The target, taken from the Mycolicibacterium bifunctional uridylyltransferase/uridylyl-removing enzyme: MTDLLEVSGPASLAALVSALAPEHPRPLGSIAGFWLDGEAVFAVAQFDAFDDWPFLISIRCTSLGHDGDVRRQAKRLHNQLRAAGWMVRYAGVDTRAIA

The starting minibinder: EEEEEEEEEDEELQKKIKQKEKLSKEFLKFLKLLKEAIKKKEPYPISPEDIINLFAYYLSRSFKKDFKITEEETEIIFEDFQKIAKKYYEELEQ

Every structure and binding outcome here comes from computation rather than experiment.

Problem: The starting binder is the first parent, the design to beat. Classify the predicted effect on binding of mutating its phenylalanine 55 to isoleucine as increased, decreased, or unchanged.

Solution: Unchanged, so the parent stays. In the binder's second helix, Phe55 rests against target Phe47, whereas isoleucine finds no lasting partner. New contacts from the first helix, including binder Phe27 with target Ile31, may compensate.

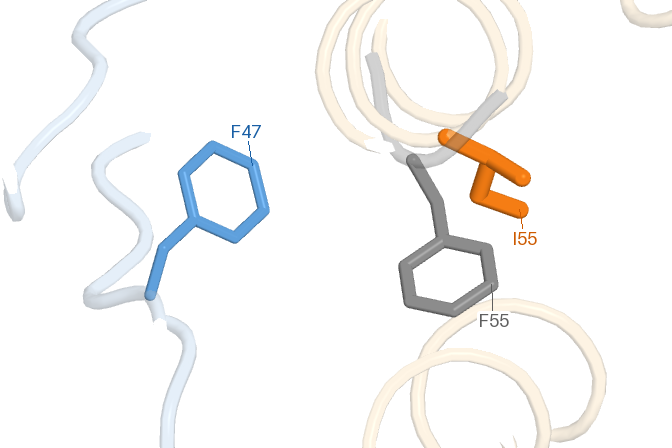
Phenylalanine 55 to isoleucine beside target Phe47, with the old side chain gray, the new one orange and the target blue. Only one of the repeated predictions is pictured each time, with dashes for its possible hydrogen bonds; some don't hold up in repeat predictions, and the text doesn't count them.

Problem: Will arginine 61 to histidine let the binder engage the target more strongly in the model?

Solution: No, less strongly, and the mutation is dropped. Arg61, in the second helix, forms salt bridges with target Glu6 and Asp51 and a hydrogen bond to the backbone of target Trp53. The variant cannot be placed reliably, but a shorter, mostly neutral histidine probably fails to bridge those acids.

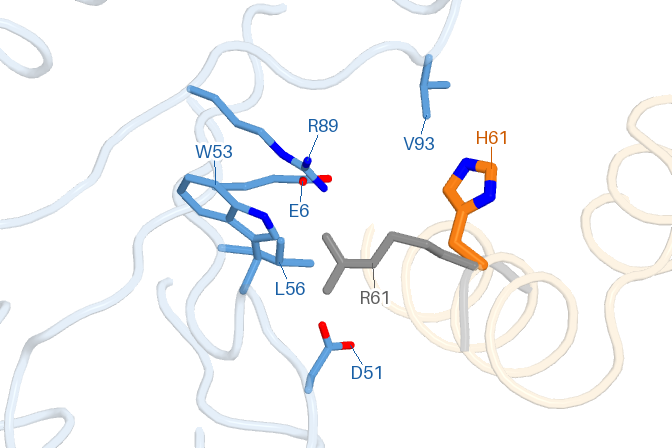
Arginine 61 to histidine, overlaid on the parent's pose, near target Glu6, Asp51 and Trp53.

Problem: Is it true that leucine 54 to methionine with tyrosine 58 to phenylalanine would leave predicted binding unaffected?

Solution: Yes, essentially, and neither is kept. Both second-helix positions remain hydrophobic as the binder shifts. Met54 retains leucine's contacts with target Ala43 and Leu56 and reaches further neighbors. Phe58 still meets target Phe47 but loses tyrosine's hydrogen bond to the target's Asp48 backbone, so gains and losses may cancel.

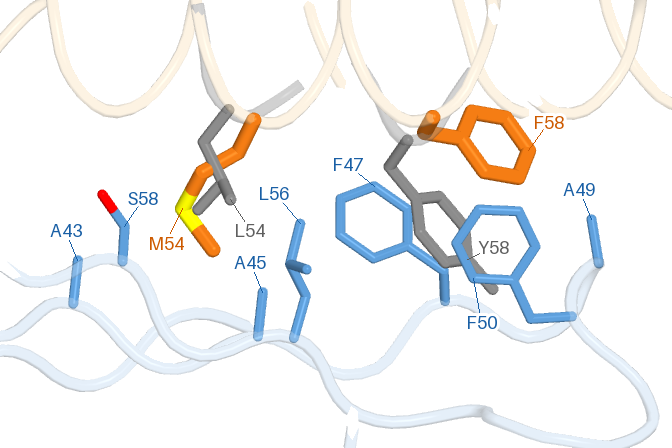
Leucine 54 to methionine and tyrosine 58 to phenylalanine among target Ala43, Phe47 and Leu56.

Problem: Classify predicted binding after glutamine 19 to lysine with aspartate 66 to glutamate as increased, decreased, or unchanged.

Solution: Unchanged; the parent stays. Gln19, in the first helix, only grazes target Asp48, while Asp66, in the second, has no regular partner. Neither replacement holds a contact.

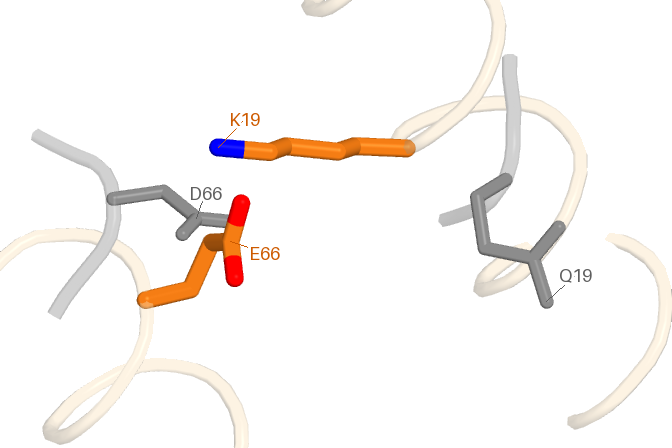
Glutamine 19 to lysine and aspartate 66 to glutamate, with the parent overlaid on the new pose and no target residue nearby.

Problem: Will glutamate 26 to serine strengthen modelled binding?

Solution: No, it is about as strong, and the parent stays. First-helix Glu26 brushes target Ser30, and the shorter serine makes no persistent contact. Although the binder shifts, this side chain apparently had little to lose.

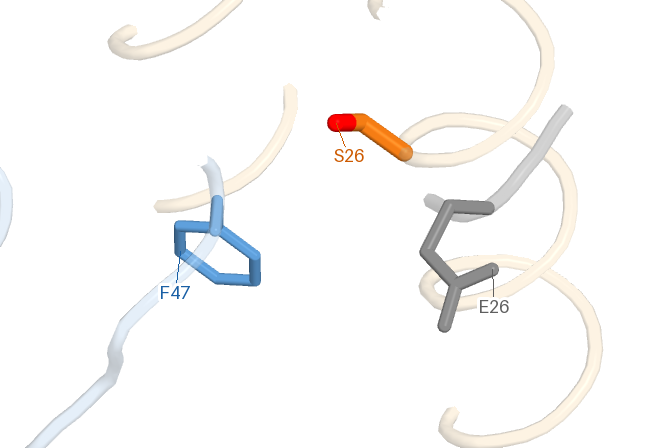
Glutamate 26 to serine near target Phe47, with the parent overlaid on the new pose.

Problem: Is it true that glutamate 26 to phenylalanine with leucine 54 to proline would leave predicted binding unaffected?

Solution: No, it would drop, and both are discarded. No dependable pose emerges. Proline plausibly distorts the second helix where Leu54 meets target Ala43 and Leu56, though this trial cannot separate the two mutations.

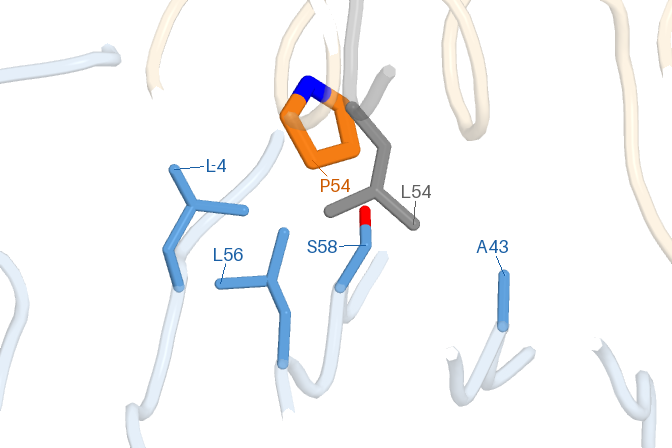
Leucine 54 to proline facing target Leu4, Ala43, Leu56 and Ser58.

Problem: Classify the predicted effect of isoleucine 51 to valine on binding as increased, decreased, or unchanged.

Solution: Unchanged, so isoleucine stays. This second-helix residue trades a glancing contact with target Ala43 for packing against target Ile31. Either branched hydrophobic side chain seems adequate.

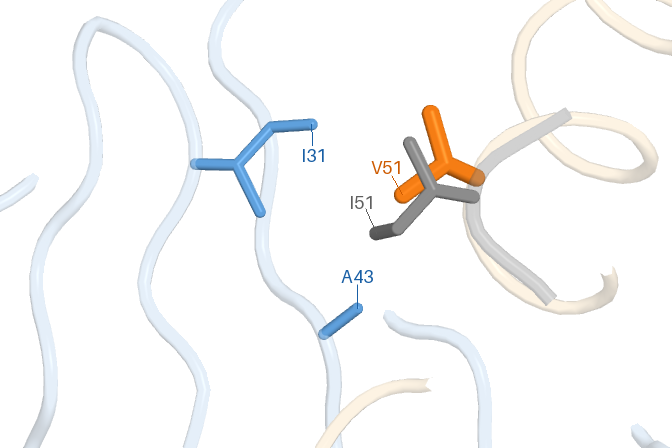
Isoleucine 51 to valine with target Ile31 and Ala43.

Problem: Will leucine 23 to isoleucine let the binder engage more strongly in the model?

Solution: No, about as strongly, and leucine stays. First-helix Leu23 lies against target Phe47 and Asp48. Isoleucine loses both contacts as the binder repositions, suggesting that they are dispensable.

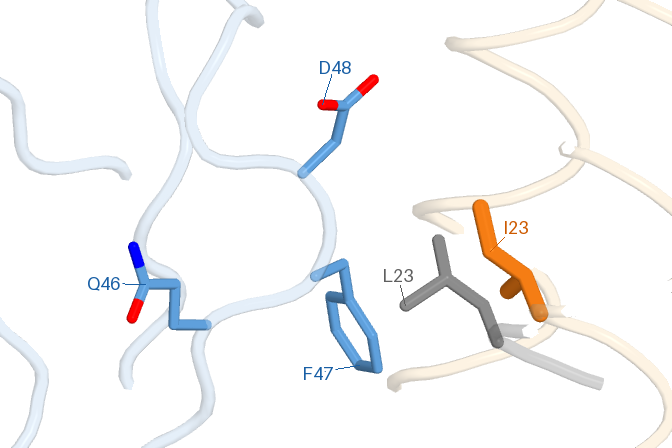
Leucine 23 to isoleucine beside target Gln46, Phe47 and Asp48.

Problem: Is it true that tyrosine 57 to phenylalanine would leave computed binding unaffected?

Solution: No, it would drop, so tyrosine stays. From the second helix, Tyr57 nestles against target Leu4, Leu56 and Ala91 and hydrogen-bonds to target Glu6. The variant's placement is uncertain, but only the hydroxyl is removed, which suggests that this bond matters.

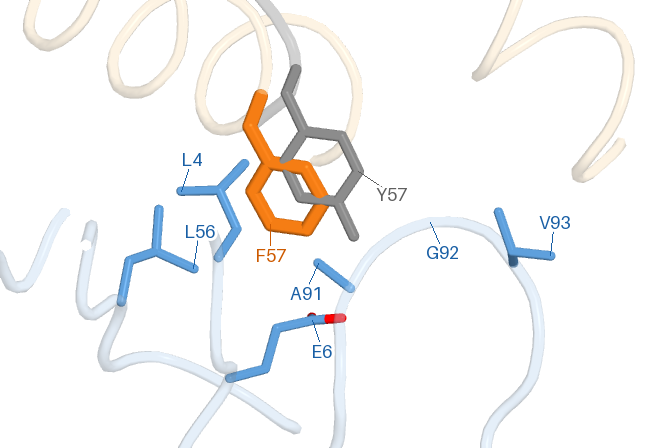
Tyrosine 57 to phenylalanine among target Leu4, Glu6, Leu56 and Ala91.

Problem: Classify predicted binding after leucine 23 to arginine with leucine 54 to glutamate as increased, decreased, or unchanged.

Solution: Decreased; neither is kept. Two hydrophobic contact residues become charged, and the model finds no convincing arrangement. Burying glutamate against target Ala43 and Leu56 is probably costly, though arginine may contribute too.

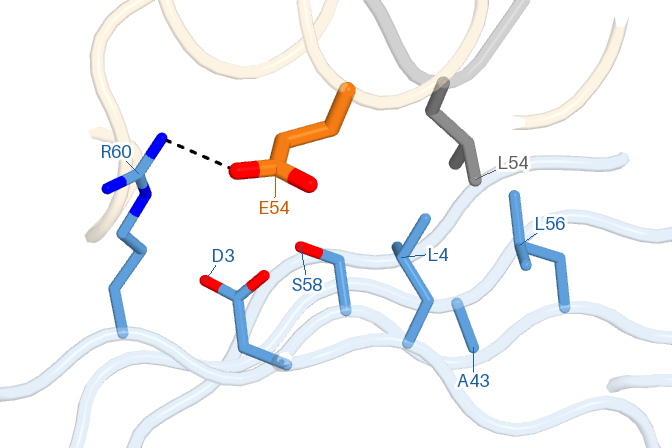
Leucine 54 to glutamate near target Ala43, Leu56 and Arg60.

Problem: Will isoleucine 51 to leucine with leucine 54 to alanine strengthen predicted binding?

Solution: No, it becomes far weaker, and both are discarded. The new contacts cannot be trusted, but alanine is probably too small to cover target Ala43 and Leu56 as leucine or methionine does. A contribution from binder Leu51 cannot be excluded.

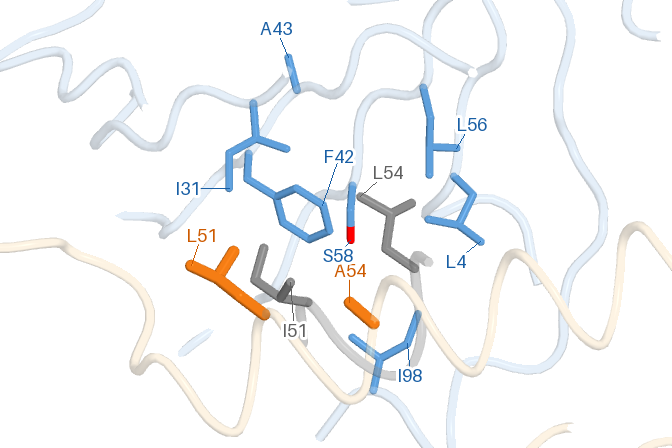
Isoleucine 51 to leucine and leucine 54 to alanine near target Ile31, Ala43 and Leu56.

Problem: Is it true that lysine 65 to asparagine would leave modelled binding unaffected?

Solution: Yes, essentially, and the parent stays. Both side chains merely skim target Asp51 from the second helix, so lysine's charge seems to add little.

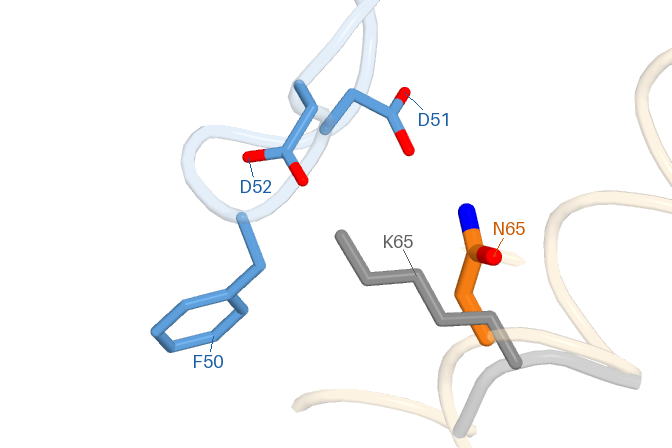
Lysine 65 to asparagine beside target Phe50, Asp51 and Asp52.

Problem: Classify predicted binding after aspartate 66 to glutamate alone as increased, decreased, or unchanged.

Solution: Unchanged; aspartate stays. The binder settles differently, but the charge is preserved and neither acid consistently reaches the target.

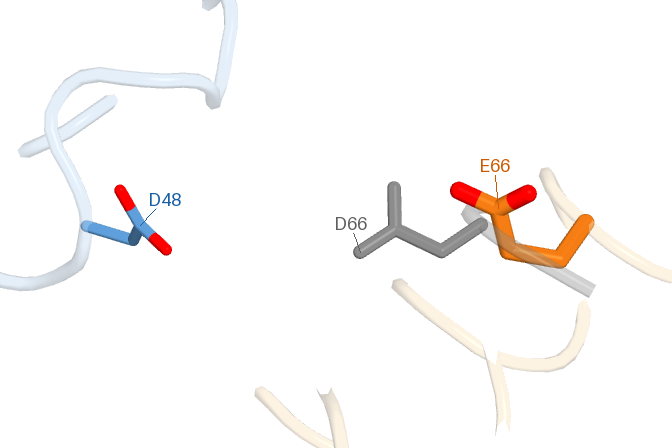
Aspartate 66 to glutamate with target Asp48.

Problem: Will tyrosine 44 to glycine let the binder engage more strongly in the model?

Solution: No, about as strongly, and the parent stays. Tyr44, in the loop between the first two helices, leans on target Arg26 and Leu28. Glycine gives up these contacts, but the binder shifts and its Ile46 meets target Ile31, Ala32 and Gly33, perhaps compensating.

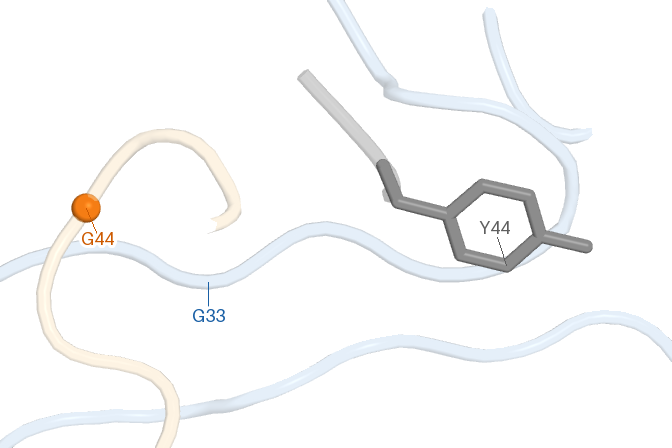
Tyrosine 44 to glycine near target Gly33, with the parent overlaid on the new pose.

Problem: Is it true that phenylalanine 30 to glutamine with proline 43 to aspartate would leave predicted binding unaffected?

Solution: No, it would rise, and this variant becomes the parent. First-helix Phe30 presses on target Leu28 and Ile31, whereas glutamine lightly touches target Leu28, Gly29 and Ser30. In the binder's loop, Pro43 has no stable partner, while aspartate just reaches target Arg26 and Trp35. Glutamine may suit the target loop's polar groups, and aspartate the arginine's charge, but neither mutation can be credited alone.

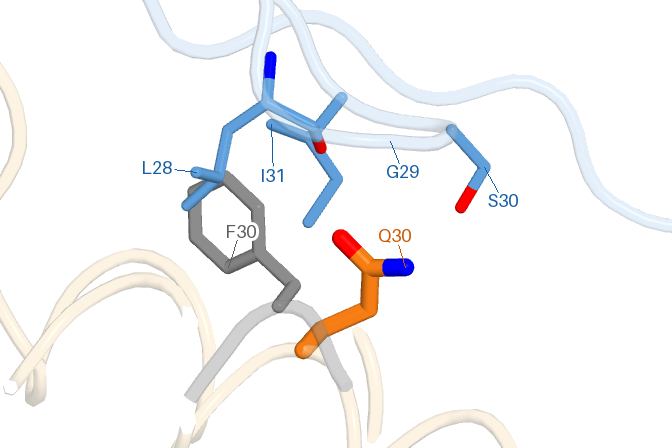
Phenylalanine 30 to glutamine beside target Leu28, Gly29, Ser30 and Ile31.

Problem: Classify predicted binding after tyrosine 44 to leucine in this new parent as increased, decreased, or unchanged.

Solution: Greatly increased, making this variant the parent. Leucine keeps the packing against target Arg26 but loses tyrosine's contact with target Leu28 and its hydrogen bonds to the target backbone at Arg26 and Pro27. Elsewhere, binder Leu23 regains target Phe47, and binder Glu26 and Gln30 hydrogen-bond to target Ser30. The local contacts do not explain the gain; leucine may let the first helix seat better.

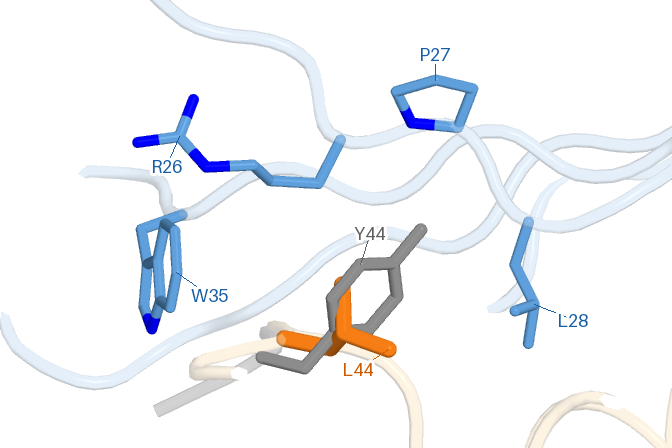
Tyrosine 44 to leucine among target Arg26, Pro27, Leu28 and Trp35.

Problem: Will serine 60 to valine strengthen computed binding?

Solution: No, it becomes far weaker, so serine stays. Neither side chain holds a target contact, yet binder Ser47, Asp50 and Asn53 lose contacts with target Arg60, Ala43 and Leu4, respectively. The bulkier, branched valine may act indirectly by disturbing the second helix, where it sits.

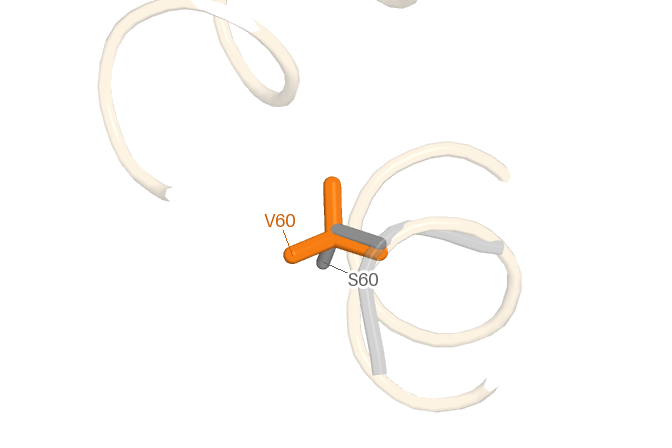
Serine 60 to valine, with no target residue close enough to show.

The best design carries phenylalanine 30 to glutamine, proline 43 to aspartate and tyrosine 44 to leucine, and is predicted to bind far better than the start: EEEEEEEEEDEELQKKIKQKEKLSKEFLKQLKLLKEAIKKKEDLPISPEDIINLFAYYLSRSFKKDFKITEEETEIIFEDFQKIAKKYYEELEQ

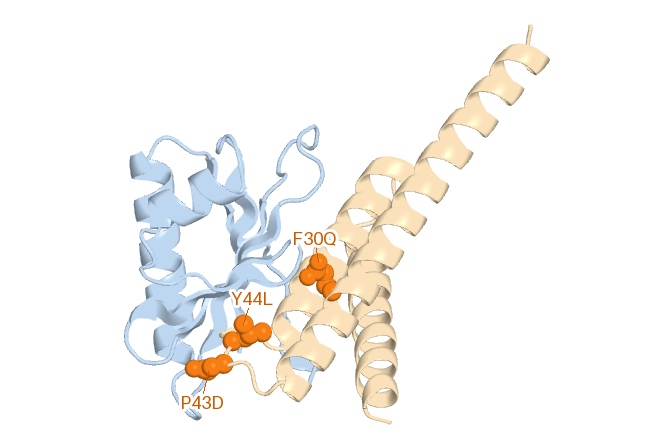
The final complex, with the target pale blue, the binder pale orange and the mutated side chains as orange spheres.

The predictions favor a binder whose second helix covers the target's strands with hydrophobic side chains flanked by polar anchors. Binder position 54 appears to need a sizeable hydrophobic residue, leucine or possibly methionine, against target Ala43 and Leu56. Position 57 favors tyrosine, with its hydroxyl on target Glu6, and position 61 favors arginine, bridging target Glu6 and Asp51. Binder Asp50, never varied, pairs with target Arg60, and an aromatic ring at binder position 58 meets target Phe47.

Outside that helix, the predictions favor binder Leu44 against target Arg26, in combination with binder Gln30 near target Ser30 and binder Asp43 near target Trp35. They argue against histidine at binder position 61, phenylalanine at 57 and, from paired mutations only, proline, glutamate or alanine at 54. They also disfavor valine at 60, even though that position makes no lasting contact with the target.